The target is a CCA-adding enzyme C-terminal domain-containing protein from Chloroflexota.

Target sequence: MKRLNPPAKLTRVVKDTARLKLHLPLLNNPSLKPSEIYYFLQEYAPLAIKANIIAEDEPMIRQHLELFFSKLRYVKPCLNGEELQRLGIPAGTKLGEILEILHKARLDGEVTTKDDEEKLAQRLKP

Starting antibody Fv, numbered sequentially along each chain: VH: EVQLVQSGAEVKKPGESLRISCKGSGYIFTHYAISWVRQMPGKGLEWMGRILPLFNLTNYSPSFQGHVTLSADKSISTAYLQWSSLKASDTAIYYCARNLNMPTGTPDSWGQGTLVTVSS VL: DIQMTQSPSSLSASVGDRVTITCRASQSGVSYFNWYQQKPGKAPKLLIYADDKLQSGVPSRFSGRLSGTDFTLTISSLQPEDFATYYCQQDDFFSATFGQGTKVEIK

Predicted complex (target, then binder):
């Protein structure tokens, strides 16, 4: 009980490692985009992803895990919700959708600068 | 921010078919799984199954396997729950819910529910 | 097949009380455990996920704890808006199971 944080953290890594192992066959798909890999893996503890990289023999699965671990998990949009509202995008459903579209576009290499993101956001305005 | 809008209430007779829908917005539909949950009048929540639209992959509760079909149309961000032959015991509220991420079974954002009434 | 036994089935408490609801699973394995709140006529709302993580927008008076196969929701100081039915849920990739529910009534 007094050690809830350390045991809970270790339990989460152990659970995530085993749960991710069960899902790995879905990553054996050459058509997956970087954004799809990101959203597949984003909720797993990083150490659980690392453990599966070490253990995985299938080259495509390992490649997808490595891409997420070394690169994709650090990718964020340049624009945030406050900046989008200043561009005239109302808070709520549309704001959240545009944020996810910007993130997807950056993950997939479709936008690379803040200016590119602003142009895309303007095109998506209601 | 995430919104799931379900089709309207249905009144049906036993033996009829039915398909109800769940349209997701505020997120990219293929990034997450969709669960379906039944709540019979005055009863608790029952997980029916889920679909992963990206992979067109379904998992069913044993209690519902063979009795319902889950599907999705990615082009319109819509998930479906379907019966080929309704029973009176199918009278319930049916919820769709988006799961926390693509592979989990943890509903985090819920639709408003669809009341299905099956009576002779 | 994992069975979830939720207790109590109902309780009555005063504003400010500490309330504890327990789910017992027949086994925990690699499952995550979640808590939901449902008010009459409304869809359920996720409160706690992954055993002990607080969902965004949920007040900090709600907490979850897993000890072995006992999964506990605690409301540290009950508020009038906490009148609802609470469900635990076991998240296993291939299946999910809800507890029977606990109705919390405010005196």
């Amino acid at each position: 009980m007094k050690r809830l944080n350390p045991p809970a953290k270790l339990t989460r890594v152990v659970k995530d490692t085993a749960r991710l192992k069960l899902h790995l066959p879905l990553l054996n798909n050459p058509s997956l985009k970087p954004s799809e890999i990101y959203y597949f893996l984003q909720e797993y503890a990083p150490l659980a992803i690392k453990a599966n990289i070490i253990a995985e023999d299938e080259p495509m699965i390992r490649q997808h895990l490595e891409l997420f671990f070394s690169k994709l998990r650090y990718v964020k949009p340049c624009l945030n919700g406050e900046e989008l509202q200043r561009l005239g995008i109302p808070a709520g459903t549309k704001l959240g959708e545009i944020l996810e579209i910007l993130h997807k576009a950056r993950l997939d290499g479709e936008v690379t600068t803040k200016d590119d993101e602003e142009k895309l956001a303007q095109r998506l305005k209601p | 921010e995430v919104q799931l809008v379900q089709s309207g209430a249905e009144v049906k007779k036993p033996g009829e078919s039915l398909r109800i829908s769940c349209k997701g917005s505020g997120y990219i539909f293929t990034h997450y799984a969709i669960s379906w949950v039944r709540q019979m009048p005055g009863k608790g929540l029952e997980w029916m199954g889920r679909i992963l639209p990206l992979f067109n992959l379904t998992n069913y509760s044993p209690s519902f396997q063979g009795h319902v079909t889950l599907s999705a149309d990615k082009s319109i961000s819509t998930a479906y729950l379907q019966w080929s032959s309704l029973k009176a015991s199918d009278t319930a509220i049916y919820y769709c819910a988006r799961n926390l991420n693509m592979p989990t079974g943890t509903p985090d954002s819920w639709g408003q529910g669809t009341l299905v009434t099956v009576s002779s | 097949d994992i069975q979830m036994t939720q207790s109590p089935s109902s309780l009555s408490a005063s504003v400010g009380d500490r309330v504890t609801i327990t789910c017992r699973a027949s086994q925990s394995g690699v499952s995550y455990f979640n808590w939901y709140q449902q008010k009459p006529g409304k869809a359920p709302k996720l409160l706690i996920y992954a055993d002990d993580k607080l969902q965004s927008g949920v007040p900090s008076r709600f907490s979850g704890r897993l000890s072995g196969t006992d999964f506990t929701l605690t409301i540290s100081s009950l508020q009038p808006e906490d009148f609802a039915t609470y469900y635990c849920q076991q998240d296993d990739f291939f299946s999910a199971t809800f507890g029977q529910g606990t109705k919390v009534e405010i005196k």

All structures and binding effects below were computed, and none has been tested experimentally.

## Trial 1

The starting design, serving as the reference, received light-chain Y32N + D51S. Y32 lay against target R12, K15 and R19 and hydrogen-bonded to D16, while D51 formed a salt bridge with target K15. Predicted binding was greatly reduced. No reliable pose emerged, possibly because a broad aromatic surface and a complementary charge were removed together.

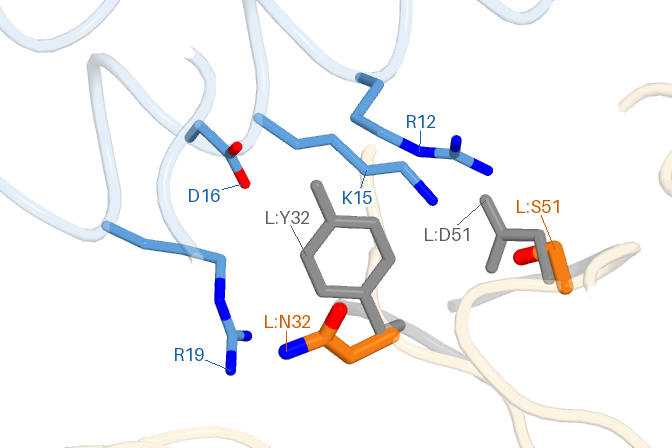
Light-chain Y32N + D51S overlaid on the earlier pose near target R12, K15, D16 and R19, with old side chains gray, new ones orange and target residues blue. These views use one predicted model apiece and draw its polar contacts as dashes; only those that persist from model to model count as bonds in the text.

## Trial 2

Heavy-chain F55L was paired with light-chain S31G. F55 touched target L26, L32 and F40, and the backbone of S31 hydrogen-bonded to target K15. The calculation strongly disfavored the pair. Glycine kept the backbone bond, but leucine reached only F40, suggesting it was too small for this hydrophobic patch. Other contacts also shifted.

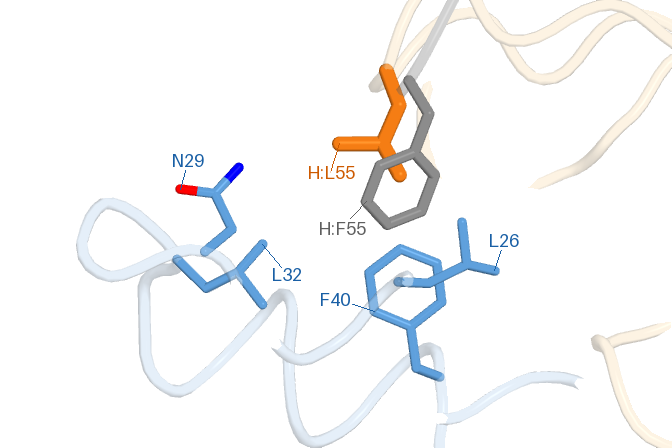
Heavy-chain F55L with target L26, N29, L32 and F40.

## Trial 3

Heavy-chain F55M + light-chain Y32F changed the ring on the target's L26/L32/F40 patch and the tyrosine bonded to target D16. The predicted effect was strongly negative. The complex could not be modeled reliably, but methionine lacks a flat ring and phenylalanine lacks the hydroxyl, so either loss could have mattered.

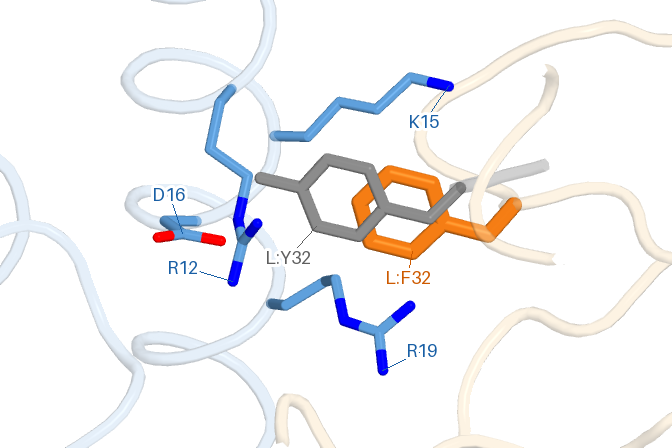
Light-chain Y32F with target R12, K15, D16 and R19.

## Trial 4

In light-chain D51E + D92H, the first aspartate had paired with target K15 and the second had only grazed target R19. These changes were expected to reduce affinity sharply. Yet E51 kept the salt bridge and H92 remained marginal. Light-chain F94 lost target L22, and there was less negative charge near R19, but the contacts do not explain so large a drop.

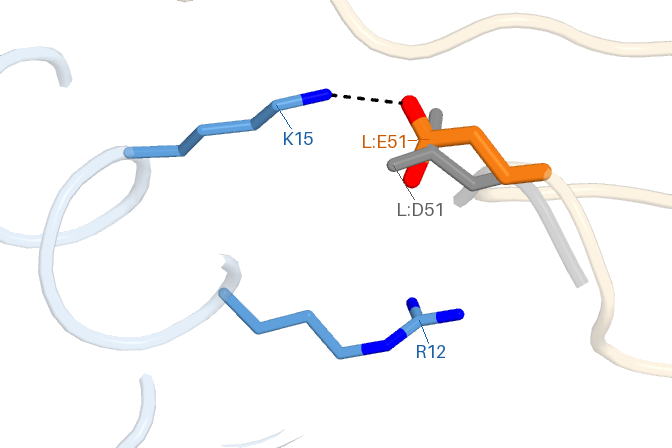
Light-chain D51E with target R12 and K15.

## Trial 5

Heavy-chain L54S + N101L replaced residues resting against target E36 and E43, respectively. The combination was predicted to be very harmful. Neither new side chain held a steady contact, and heavy-chain F55 lost target L32. Shortening L54 may have loosened that loop, although its effect was not isolated.

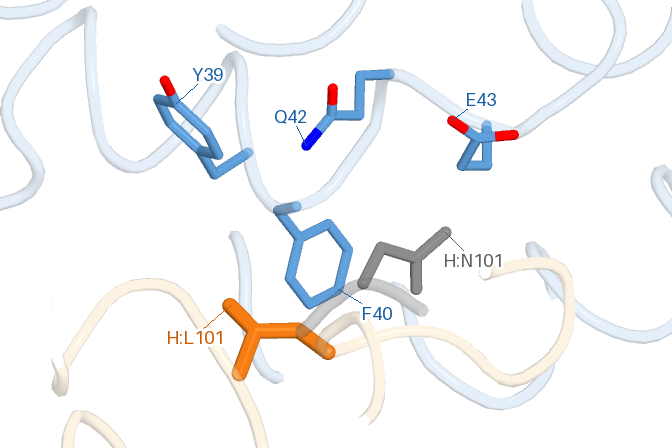
Heavy-chain N101L with target Y39, F40, Q42 and E43.

## Trial 6

Next came heavy-chain H31N + Y32A. Both original rings touched target Y39, and H31 also contacted and hydrogen-bonded to target E100. Predicted binding fell steeply. With no trustworthy pose to inspect, a plausible explanation is that the smaller side chains left Y39 poorly covered.

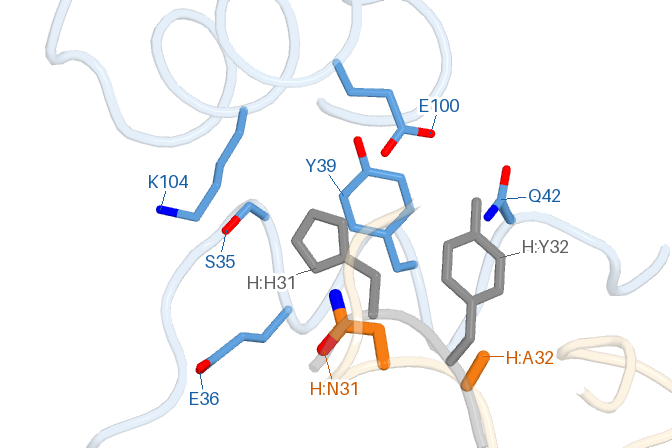
Heavy-chain H31N + Y32A with target S35, E36, Y39, Q42, E100 and K104.

## Trial 7

Heavy-chain G26S + L54E altered a glycine that shared a backbone hydrogen bond with target E97 and the leucine beside target E36. This pair was heavily disfavored by the calculation, and its placement was uncertain. Glutamate near E36 could be repelled, while serine might restrict a backbone shape available to glycine.

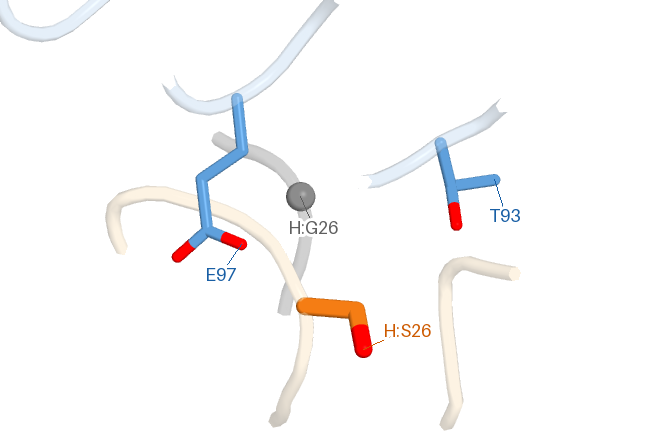
Heavy-chain G26S with target T93 and E97.

## Trial 8

Heavy-chain L52F was combined with light-chain K53H. L52 just brushed target L26, and K53 lay against target R12 despite their like charges. The predicted effect was negative. F52 found no steady partner, H53 hardly reached R12, and heavy-chain L57 lost target L26. Light-chain Y32 gained a hydrogen bond to R12, but lost packing may have outweighed that and any relief of repulsion.

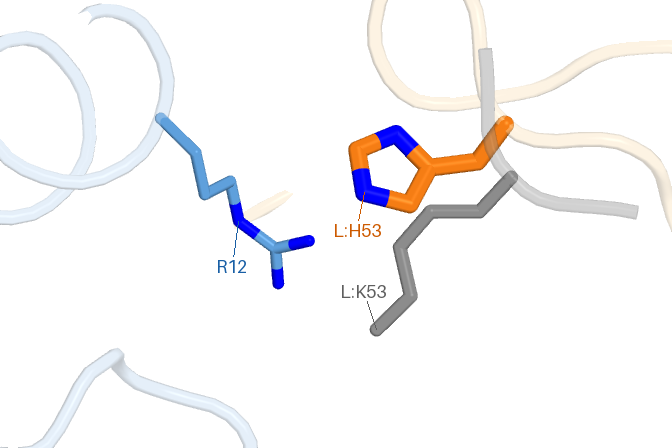
Light-chain K53H with target R12.

## Trial 9

Heavy-chain I28N + P103V involved two separate sites. I28 nestled against target E100, I101 and K104, with a backbone hydrogen bond to E100, while P103 touched target H23 and Y44. Predicted binding was much reduced. N28 retained only a glancing contact with K104, suggesting that a nonpolar side chain suits that spot. V103 met target F40 and Y44, while heavy-chain F55 lost F40.

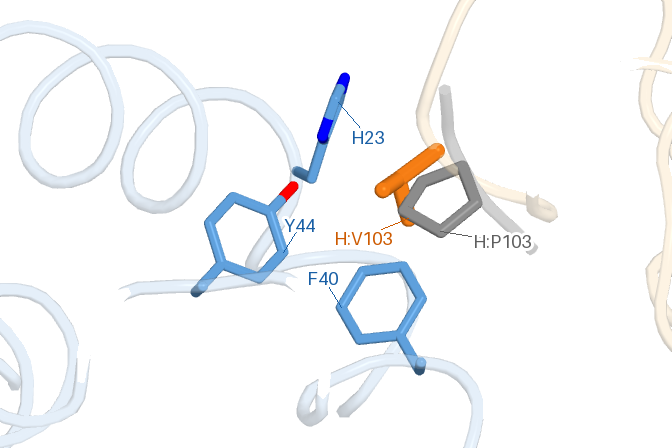
Heavy-chain P103V with target H23, F40 and Y44.

## Trial 10

Heavy-chain H31F + N101L replaced the histidine contacting target Y39 and E100 and the asparagine beside target E43. The pair was expected to enhance affinity and became the reference.

F31 gave up the hydrogen bond to E100 but spread across target S35, Y39, E100 and K104, and L101 reached target F40. Broader nonpolar contact probably compensated, even though heavy-chain G26 lost its bond to target E97 and heavy-chain F55 lost target L32. N101L had also appeared in trial 5, so its presence alone did not decide the outcome.

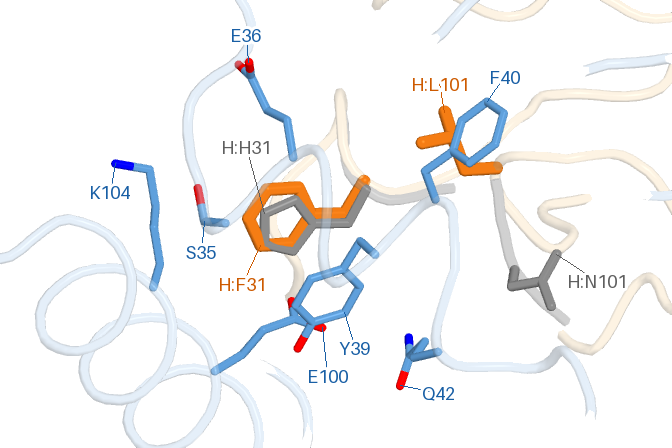
Heavy-chain H31F + N101L with target S35, E36, Y39, F40, Q42, E100 and K104.

## Trial 11

Heavy-chain L101A + T104S trimmed the leucine on target F40 and a threonine at the fringe of target R19. This was predicted to be harmful. A101 only skimmed target Q42 and E43, and S104 stayed peripheral. Heavy-chain F31 and L100 also lost target E100 and E43, respectively, so bulk at 101 may support the surrounding fit.

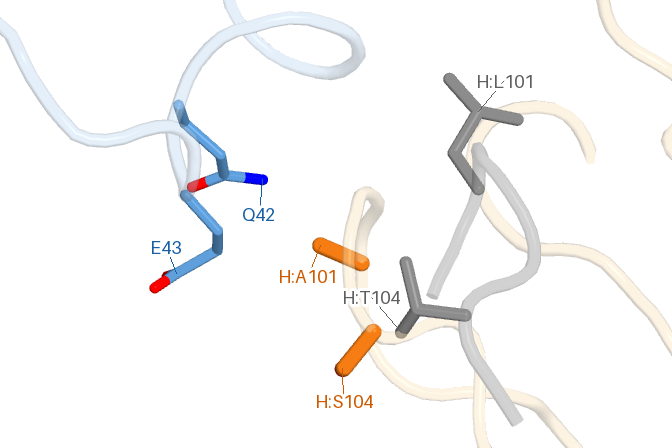
Heavy-chain L101A + T104S, with the old binder overlaid on the new pose, near target Q42 and E43.

## Trial 12

Heavy-chain F31I + light-chain D51G changed the ring spanning target S35, Y39, E100 and K104 and the aspartate paired with target K15. The calculation strongly disfavored them. The antibody adopted a different pose, with I31 touching only Y39 and E100 and G51 holding no steady contact. Weakening two distant anchors may have allowed the shift.

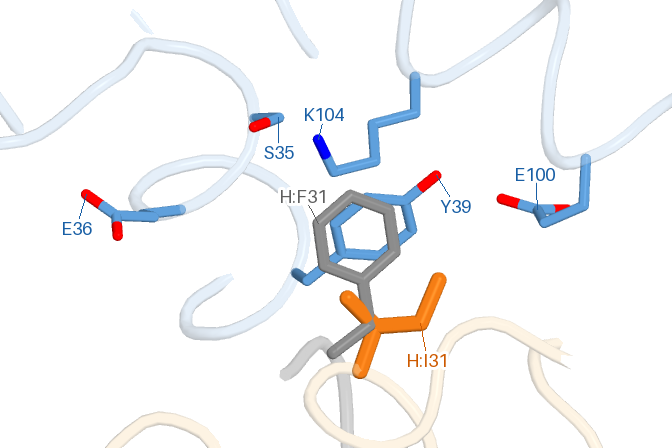
Heavy-chain F31I with target S35, E36, Y39, E100 and K104.

## Trial 13

Light-chain A50L + F93V followed. The backbone of A50 hydrogen-bonded to target R12, and F93 lay against target L22 and H23 in the reference. Predicted binding was improved, and both changes were carried forward.

V93 contacted target R19 and L22, perhaps fitting that helix more closely. L50 scarcely met R12, and light-chain D52 and K53 lost their salt bridge and packing with it, while light-chain Y32 gained a hydrogen bond there. This exchange does not clearly explain the gain.

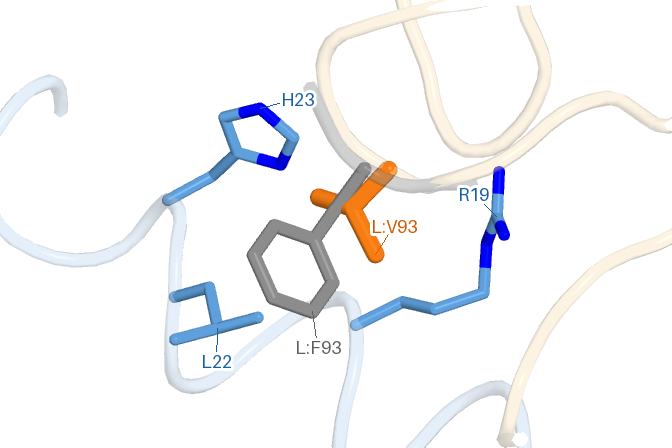
Light-chain F93V with target R19, L22 and H23.

## Trial 14

Heavy-chain P103N was joined by light-chain V30E. In the reference, P103 touched target E43 and Y44, while V30 touched target K15, A18 and R19 and hydrogen-bonded to R19 through its backbone. The predicted effect was positive, and both changes were kept.

N103 sat against target H23 and F40, hydrogen-bonded to Y44 and the F40 backbone, and used its own backbone to bond to E43. Heavy-chain R50 gained a hydrogen bond to target H23, and heavy-chain L101 moved from F40 to E43. E30 kept A18 and the backbone bond but formed no salt bridge. The new polar network is a likely contributor, though glutamate may also suit its basic surroundings.

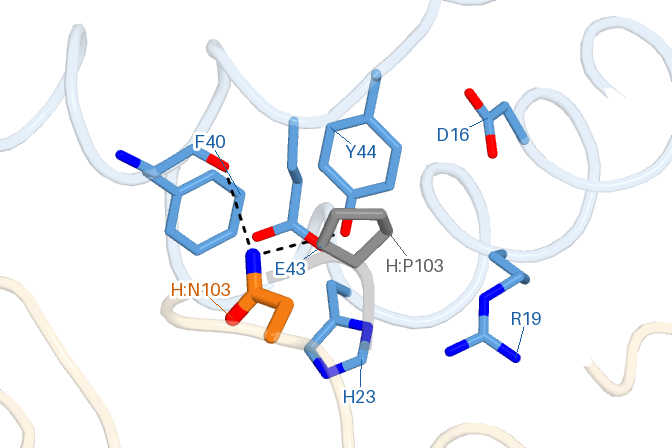
Heavy-chain P103N with target D16, R19, H23, F40, E43 and Y44.

## The resulting design

The best design combined heavy-chain H31F + N101L + P103N with light-chain V30E + A50L + F93V. Its predicted binding was far better than the start's, with a confidently modeled interface.

Final sequence: VH: EVQLVQSGAEVKKPGESLRISCKGSGYIFTFYAISWVRQMPGKGLEWMGRILPLFNLTNYSPSFQGHVTLSADKSISTAYLQWSSLKASDTAIYYCARNLLMNTGTPDSWGQGTLVTVSS VL: DIQMTQSPSSLSASVGDRVTITCRASQSGESYFNWYQQKPGKAPKLLIYLDDKLQSGVPSRFSGRLSGTDFTLTISSLQPEDFATYYCQQDDVFSATFGQGTKVEIK

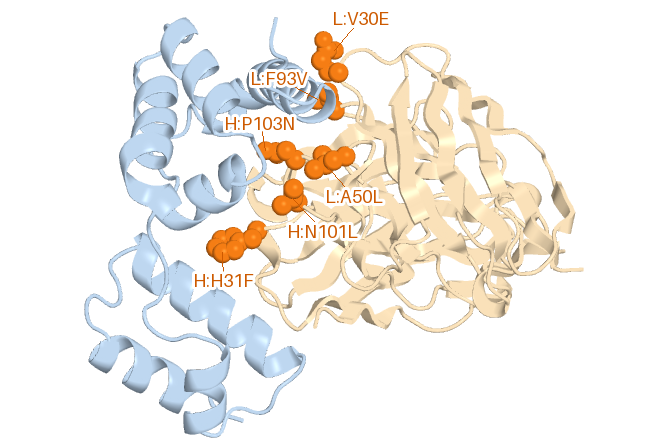
The whole final complex, with the target pale blue, the binder pale orange and side chains differing from the start as orange spheres.

## What the predictions favor

Because every trial paired two changes, individual preferences remain inferences. On the heavy chain, the predictions favor aromatic rings at 31 and 32 around target Y39 and E100, nonpolar I28 against target I101 and K104, and F55 on the target's L26/L32/F40 patch, supported by L54 and L57. Near target F40, E43 and Y44, they favor leucine over alanine at heavy-chain 101 and a hydrogen-bonding asparagine at 103.

On the light chain, they favor Y32 with its bond to target D16, aspartates at 51 and 91 for target K15 and R19, and compact V93 beside F94 at target L22. Salt bridging to target R12 appears dispensable.

The predictions argue against shrinking the aromatic anchors, making heavy-chain I28 or L54 polar, or replacing light-chain D51, where even glutamate was part of a disfavored pair.